Engineer: The target is a bacterial DUF2960 domain-containing protein: MARQVTYTFKGETKTIAFSYAKHHDLYEAVAEAEGIDLTKFLAMEQQIAMTSRKGAKAEKDYRKVEFARFGFSNIHFVRDEEPEA

The starting antibody Fv, numbered sequentially along each chain, is: VH: EVTLKESGPALVKPTQTLTLTCTFSGFSLSTRGEGVGWIRQPPGKALEWLANIRSDDLKYYNPSLKNRLTISKDTSKNQVVLTMTNMDPVDTATYYCARKRSSFYDVWGQGTMVTVSS VL: DIQMTQSPSSLSASVGDRVTITCLASEDIDEILAWYQQKPGKAPKLLIYAADRLQSGVPSRFSGSGSGTDYTLTISSLQPEDFATYYCQQGFDRPWTFGGGTKVEIK

Predicted structure:
Amino acid sequence: MARQVTYTFKGETKTIAFSYAKHHDLYEAVAEAEGIDLTKFLAMEQQIAMTSRKGAKAEKDYRKVEFARFGFSNIHFVRDEEPEA
Amino acid sequence: EVTLKESGPALVKPTQTLTLTCTFSGFSLSTRGEGVGWIRQPPGKALEWLANIRSDDLKYYNPSLKNRLTISKDTSKNQVVLTMTNMDPVDTATYYCARKRSSFYDVWGQGTMVTVSS
Amino acid sequence: DIQMTQSPSSLSASVGDRVTITCLASEDIDEILAWYQQKPGKAPKLLIYAADRLQSGVPSRFSGSGSGTDYTLTISSLQPEDFATYYCQQGFDRPWTFGGGTKVEIK
């Protein structure tokens, strides 16, 4: 079970393999590829999900802001018609 | 060989707390990337996601139900437990546990029917 | 919440027919979509994951396609054992949501 993920990190576009057996989502996969420890991020995401009245939106907004701060942008699965990086 | 099986009461009275246990084999919640979720289905209706627990003990709940749900695991017993408070007749459904791989539920238990009535 | 709209809600077809079921997401889900088959009195069974990947042990007459918001499950030659309800599910954002289902009946 494999697919490719493309992303930009600190201005550099990269492509990695994604493992449906090992990665929970594409964000955790790209963070692993760049050696970024998500322990504090995941703990805060959990706390936001449990305490926010807006639930998934607050959680999604937090993820968006934090991954941008780490240096990521344009994180997505490679589509059939998209050239590989 | 991955299997999961739900156990718990078939009948619950309104306002009571439901406790369901998922016992599984063929994988361990100590292994990276593993997760177990709970999904319910009212008779004749669509599936509704309830909660998920990961091998790293991260827990996720459906926001519409998060005040009523608690999920936990006992890795040594290969069990996941779901607790749902303040049961109401509208919560009558078949409750499934299933293994989550990434974003998908690849193996499901047979389900357990829970009826909520006086 | 991402809403998943399935169409049709039900259909009748003959053995051997090509059957197409549609799933529309209320926003782009980046092909993080699964299809499940559920027979009466049974648990759902994963057929397709990641929009177009066939789960192990599923007959090759089942296929998935689509991107963005529009996804399709196709049964190339309907068999008697394929009467069931089919559900799509997005795994892109929580809450992970299912479509309303498509009941396939054999004429």

Analyst: All structures and binding changes here are predictions, not measurements.

Engineer: Should heavy-chain Arg54→Gly + light-chain Asp93→Asn be considered a gain-of-binding variant?

Analyst: No, predicted binding falls sharply. In the starting design, our baseline, heavy-chain Arg54 rests against target His24 and pairs with Glu28, while light-chain Asp93 pairs with target Arg63. Both mutations remove a charge, probably costing those salt bridges, but the variant cannot be placed reliably.

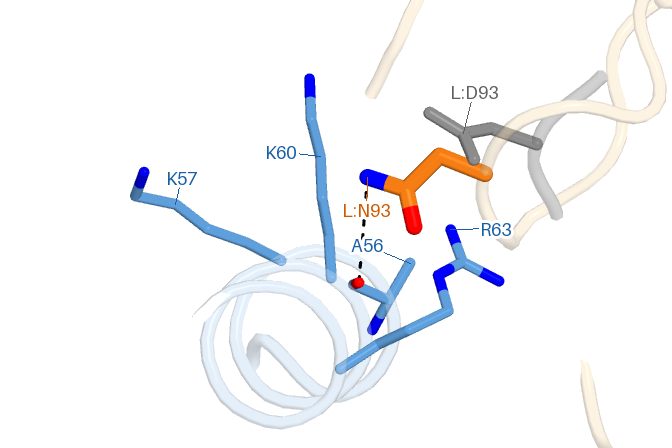
Light-chain Asp93→Asn, old side chain gray and new orange, with target Lys60 and Arg63 in blue. The close-ups each come from a single predicted structure, whose polar contacts are dashed; the description keeps to bonds found in a majority of the models.

Engineer: How would you categorise heavy-chain Ser102→His + Phe104→Leu?

Analyst: Affinity-reducing, by prediction. The histidine keeps serine's contacts with target Phe18 and Tyr20 and adds Asp25, but the leucine loses phenylalanine's hold on Tyr20. Light-chain Ala50 also lets go of target Arg3 and Tyr20, suggesting that this CDR-H3 pair disturbs its neighbours.

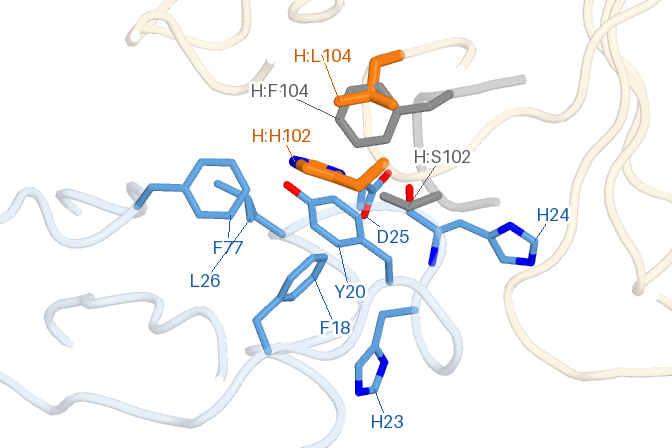
Heavy-chain Ser102→His + Phe104→Leu beside target Phe18, Tyr20 and Asp25.

Engineer: What's the binding outcome of heavy-chain Arg101→Ala + light-chain Asp93→Leu?

Analyst: A predicted reduction. The arginine lies against target Ala21, whereas alanine only grazes Tyr20. The leucine meets target Ala56 and Lys60 but cannot replace the salt bridge to Arg63. Either loss could be responsible.

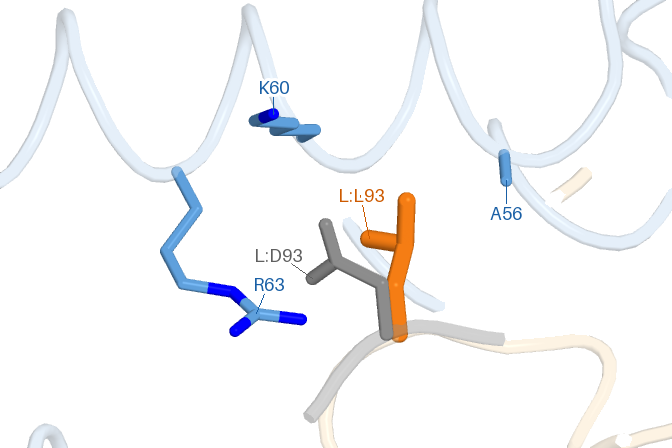
Light-chain Asp93→Leu with target Ala56, Lys60 and Arg63.

Engineer: Would heavy-chain Phe104→Pro + light-chain Arg53→Lys be preferred over the baseline?

Analyst: No, the baseline is expected to bind far better. The lysine trades a like-charge approach to target Arg3 for a salt bridge with Asp80, which looks favourable. However, proline loses target Tyr20, and light-chain Ala50 again loses its contacts. Proline's constrained backbone may reshape CDR-H3.

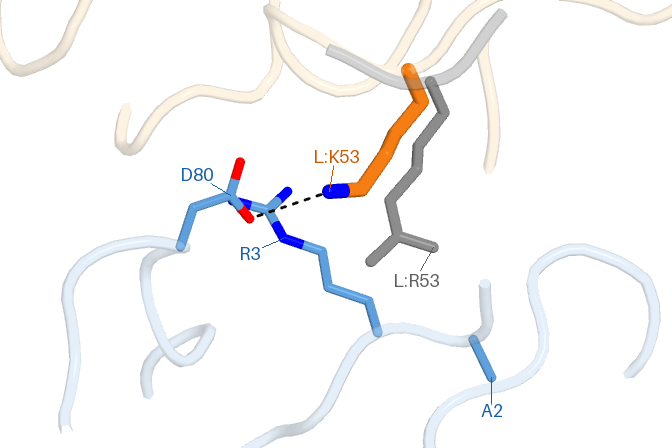
Light-chain Arg53→Lys near target Arg3 and Asp80.

Engineer: Does heavy-chain Arg101→Leu hurt binding?

Analyst: Yes, it hurts predicted binding. Arginine's packing against target Ala21 gives way to glancing contact with Tyr20 and Ala21, and heavy-chain Ser102 loses target Phe18. A shorter, branched, nonpolar side chain seems to fit this spot less well.

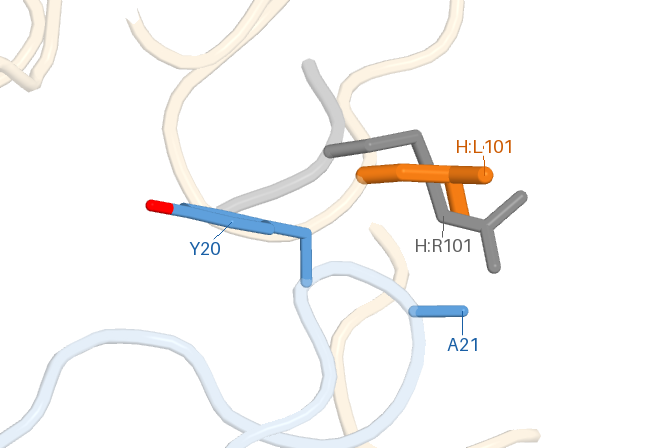
Heavy-chain Arg101→Leu beside target Tyr20 and Ala21.

Engineer: Is heavy-chain Arg32→Asn + light-chain Asp28→Tyr a gain-of-binding variant?

Analyst: No, the computed loss is large. The CDR-H1 arginine forms a salt bridge with target Glu32, while neutral asparagine merely brushes Ala21 and Lys22. The tyrosine replaces an aspartate with no stable contact and only skims target His76, apparently offering little compensation.

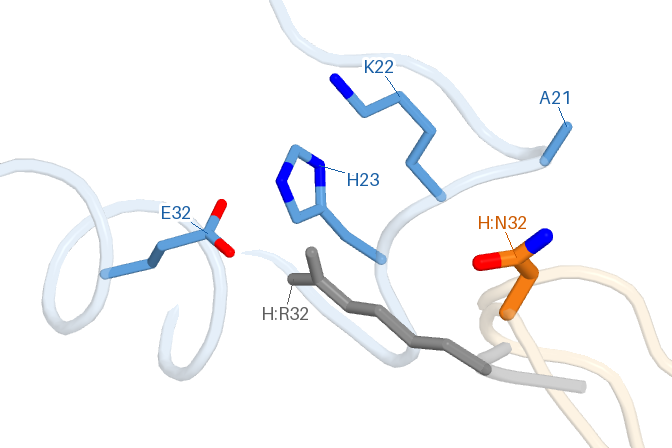
Heavy-chain Arg32→Asn with target Ala21, Lys22 and Glu32.

Engineer: Is light-chain Ile32→His affinity-enhancing, affinity-reducing or affinity-neutral?

Analyst: Affinity-enhancing in the prediction, so it joins the baseline. This CDR-L1 position keeps its contact with target Phe77 and now reaches Leu26 too. A flat ring probably covers these hydrophobic residues better than branched isoleucine does.

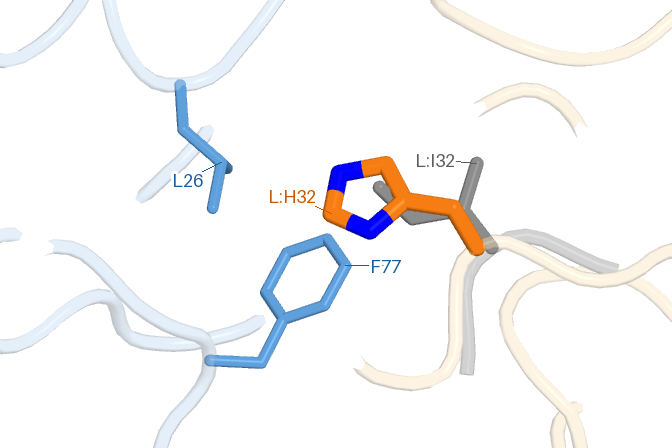
Light-chain Ile32→His beside target Leu26 and Phe77.

Engineer: What's the outcome of heavy-chain Leu58→Glu + light-chain Arg94→Lys?

Analyst: A large predicted reduction, with no dependable bound structure. In the baseline, the leucine sits against target Leu42 and Gln46, and the arginine bridges target Glu45 and Glu59. Glutamate may be unwelcome on that partly hydrophobic patch, and lysine may not span both acids.

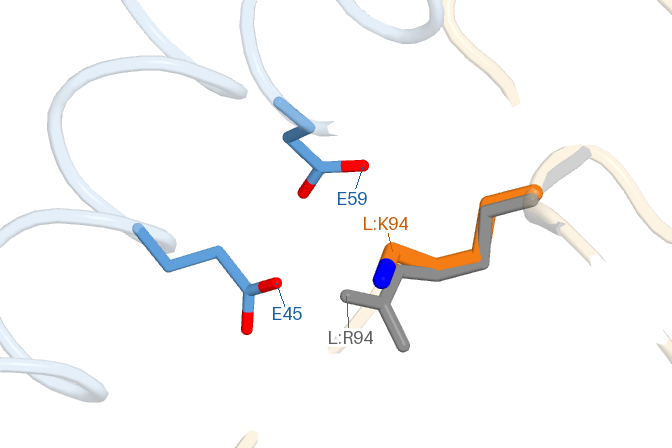
Light-chain Arg94→Lys, overlaid on the earlier design's pose, with target Glu45 and Glu59.

Engineer: Would heavy-chain Arg54→Ser + Tyr60→Leu be preferred for engaging the target?

Analyst: No, modelled binding strongly favours the baseline. The tyrosine only lightly touches the target, whereas the arginine hydrogen-bonds to target His24 and pairs with Glu28. Serine's lack of reach and charge is the likelier cause, though the variant's placement is uncertain.

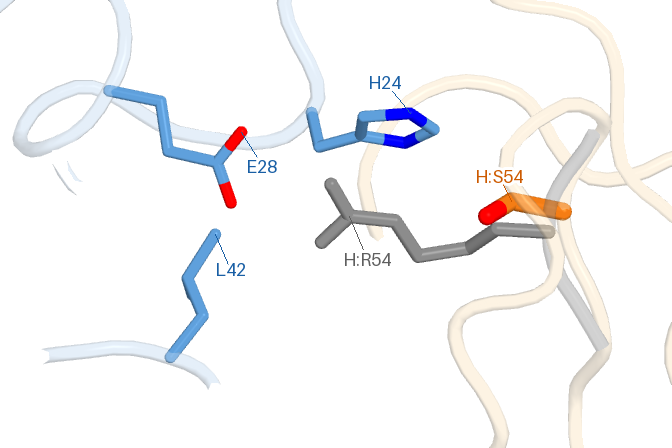
Heavy-chain Arg54→Ser, superimposed on the earlier design's pose, with target His24 and Glu28.

Engineer: Does light-chain Arg53→Lys + Asp93→Trp hurt binding?

Analyst: No, it is predicted to help, and both mutations carry forward. The lysine again pairs with target Asp80, avoiding Arg3. The CDR-L3 tryptophan gives up salt bridges to target Lys60 and Arg63, but lies against both and Glu59, and hydrogen-bonds to the Ala56 backbone. Long charged side chains plausibly offer a broad ring a good packing surface. This round isolates neither mutation.

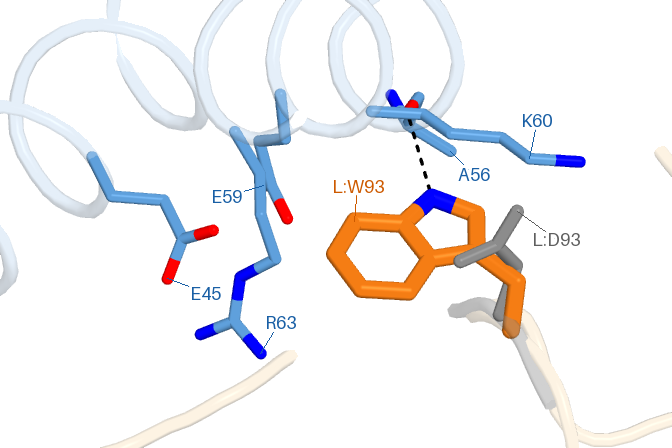
Light-chain Asp93→Trp among target Ala56, Glu59, Lys60 and Arg63.

Engineer: Should heavy-chain Gly33→Phe + Arg101→Gln count as a gain of binding?

Analyst: No, expected binding drops steeply. Phenylalanine settles against target Ala21 and Lys22, which glycine hardly reaches, and glutamine grazes target Tyr20 and Ala21 much as arginine does in this baseline. Heavy-chain Ser102 loses target Phe18, but the contacts don't explain so large a drop.

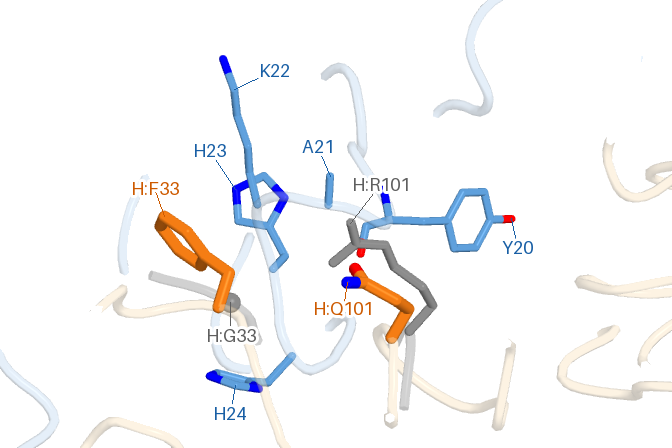
Heavy-chain Gly33→Phe + Arg101→Gln near target Tyr20, Ala21 and Lys22.

Engineer: Which category fits heavy-chain Ser102→Asn?

Analyst: Affinity-reducing, as computed. Asparagine retains target Phe18 and Tyr20 and adds hydrogen bonds to the backbone of His23 and His24, so contacts alone don't account for it. Burying a larger polar group may cost more than those bonds return.

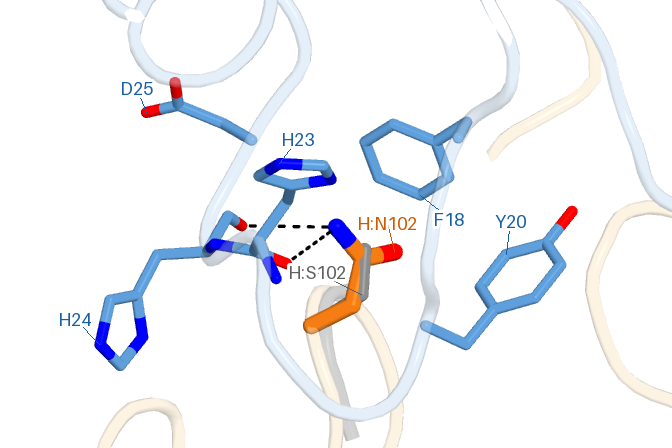
Heavy-chain Ser102→Asn with target Phe18, Tyr20, His23 and His24.

Engineer: What happens to binding with heavy-chain Arg54→Pro + light-chain Asp30→Leu?

Analyst: A large predicted reduction, leaving no trustworthy complex. Proline cannot reproduce arginine's bonds to target His24 and Glu28. The aspartate touches target His76, hydrogen-bonds to the Phe77 backbone and pairs with Arg79, a polar role ill suited to leucine. Both chains probably lose an anchor.

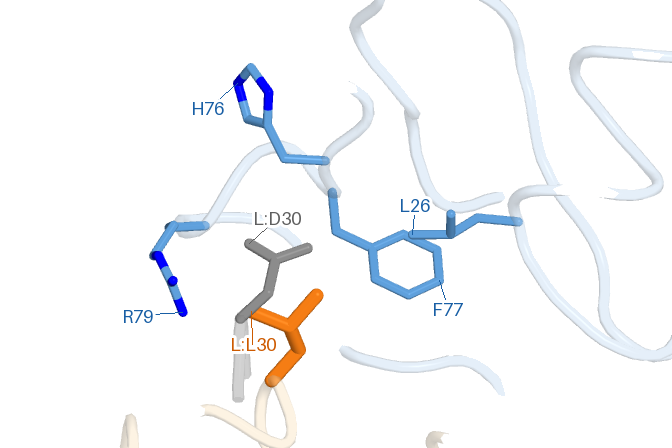
Light-chain Asp30→Leu beside target His76, Phe77 and Arg79.

Engineer: Would heavy-chain Arg54→Tyr + Arg101→Glu be preferred over the baseline?

Analyst: No, the baseline is predicted to bind far better. Tyrosine cannot form the salt bridge to target Glu28, and glutamate reverses a charge near target Tyr20 and Ala21. Losing two positive charges may suit this partly acidic region poorly, though the new contacts remain unresolved.

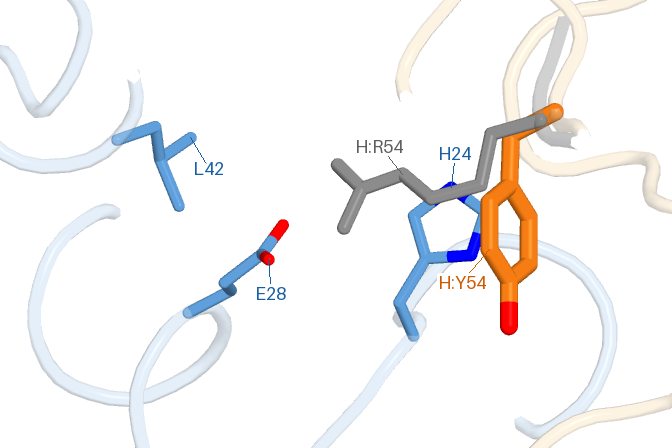
Heavy-chain Arg54→Tyr, set onto the earlier design's pose, with target His24 and Glu28.

Engineer: Does heavy-chain Gly33→Phe + Phe104→Leu hurt binding?

Analyst: No, it helps modelled binding, and both enter the baseline. Where glycine makes only faint contact, the new ring covers target Lys22, His23 and His24. The leucine keeps target Tyr20 and adds Met1. Heavy-chain Lys100 and Ser102 gain hydrogen bonds to target His24, and heavy-chain Arg101 settles against target Tyr20, although the serine leaves target Phe18. Each mutation appears earlier in a losing pair, so context seems to matter.

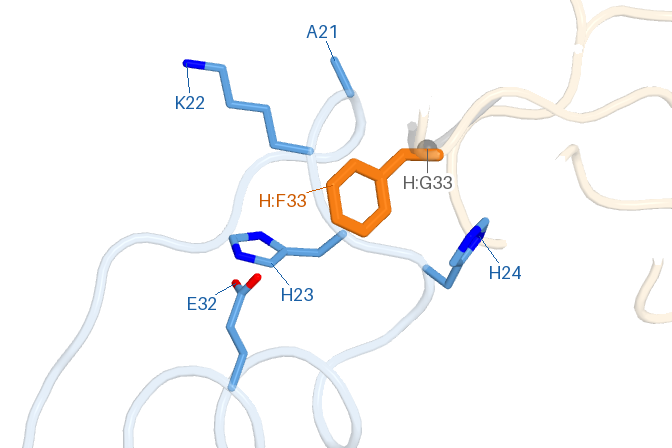
Heavy-chain Gly33→Phe alongside target Lys22, His23 and His24.

Engineer: Does heavy-chain Ser102→His + light-chain Gln55→Glu gain binding?

Analyst: No, it is predicted to lose a great deal. The light-chain position just brushes target Met1 either way. Histidine touches more of the target, including Phe18 and Asp25, but heavy-chain positions 54, 100 and 102 lose their hydrogen bonds to target His24, and heavy-chain Arg32 loses target Glu32. The added bulk may dislodge this network.

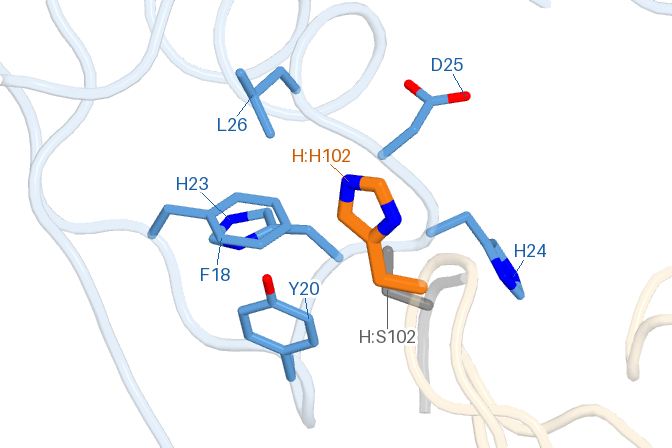
Heavy-chain Ser102→His among target Phe18, Tyr20, His24 and Asp25.

Engineer: How would you categorise heavy-chain Phe33→Gly + Arg54→Tyr?

Analyst: Strongly affinity-reducing in the prediction, with no reliable binding arrangement. It removes both the ring covering target Lys22 to His24 and the arginine holding target His24 and Glu28, probably leaving that loop poorly gripped.

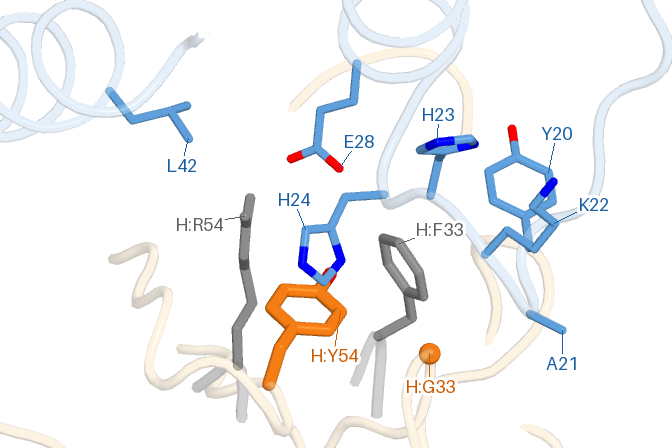
Heavy-chain Phe33→Gly + Arg54→Tyr with target Lys22, His23, His24 and Glu28.

Engineer: Which design is best overall?

Analyst: The one carrying heavy-chain Gly33→Phe + Phe104→Leu and light-chain Ile32→His + Arg53→Lys + Asp93→Trp. Its complex is confidently modelled, and it is predicted to bind far better than the start: VH: EVTLKESGPALVKPTQTLTLTCTFSGFSLSTRFEGVGWIRQPPGKALEWLANIRSDDLKYYNPSLKNRLTISKDTSKNQVVLTMTNMDPVDTATYYCARKRSSLYDVWGQGTMVTVSS VL: DIQMTQSPSSLSASVGDRVTITCLASEDIDEHLAWYQQKPGKAPKLLIYAADKLQSGVPSRFSGSGSGTDYTLTISSLQPEDFATYYCQQGFWRPWTFGGGTKVEIK

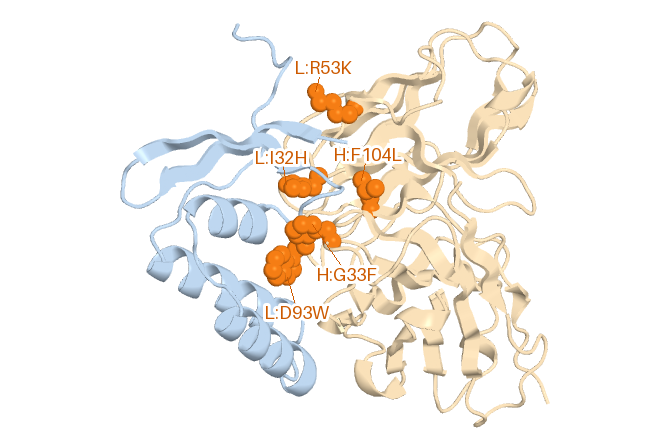
The final complex, target pale blue and binder pale orange, with side chains that differ from the start as orange spheres.

Engineer: What does this target want from a binder?

Analyst: On the heavy chain, the predictions favour arginines at 32 and 54 facing target Glu32 and Glu28, and another at 101 beside target Tyr20 and Ala21. They also favour a small serine at 102, and phenylalanine at 33 together with leucine at 104, packing along the target loop from Tyr20 to His24.

On the light chain, they favour histidine at 32 against target Leu26 and Phe77, and lysine at 53 facing target Asp80 combined with tryptophan at 93 on the target helix around Lys60. Heavy-chain Leu58 and light-chain Asp30 and Arg94 look worth keeping, though, as with heavy-chain Arg32 and Arg54, the evidence comes only from paired mutations.

The predictions argue against replacing those heavy-chain arginines, putting proline at heavy-chain 104, or enlarging heavy-chain Ser102, even when a larger residue adds contacts.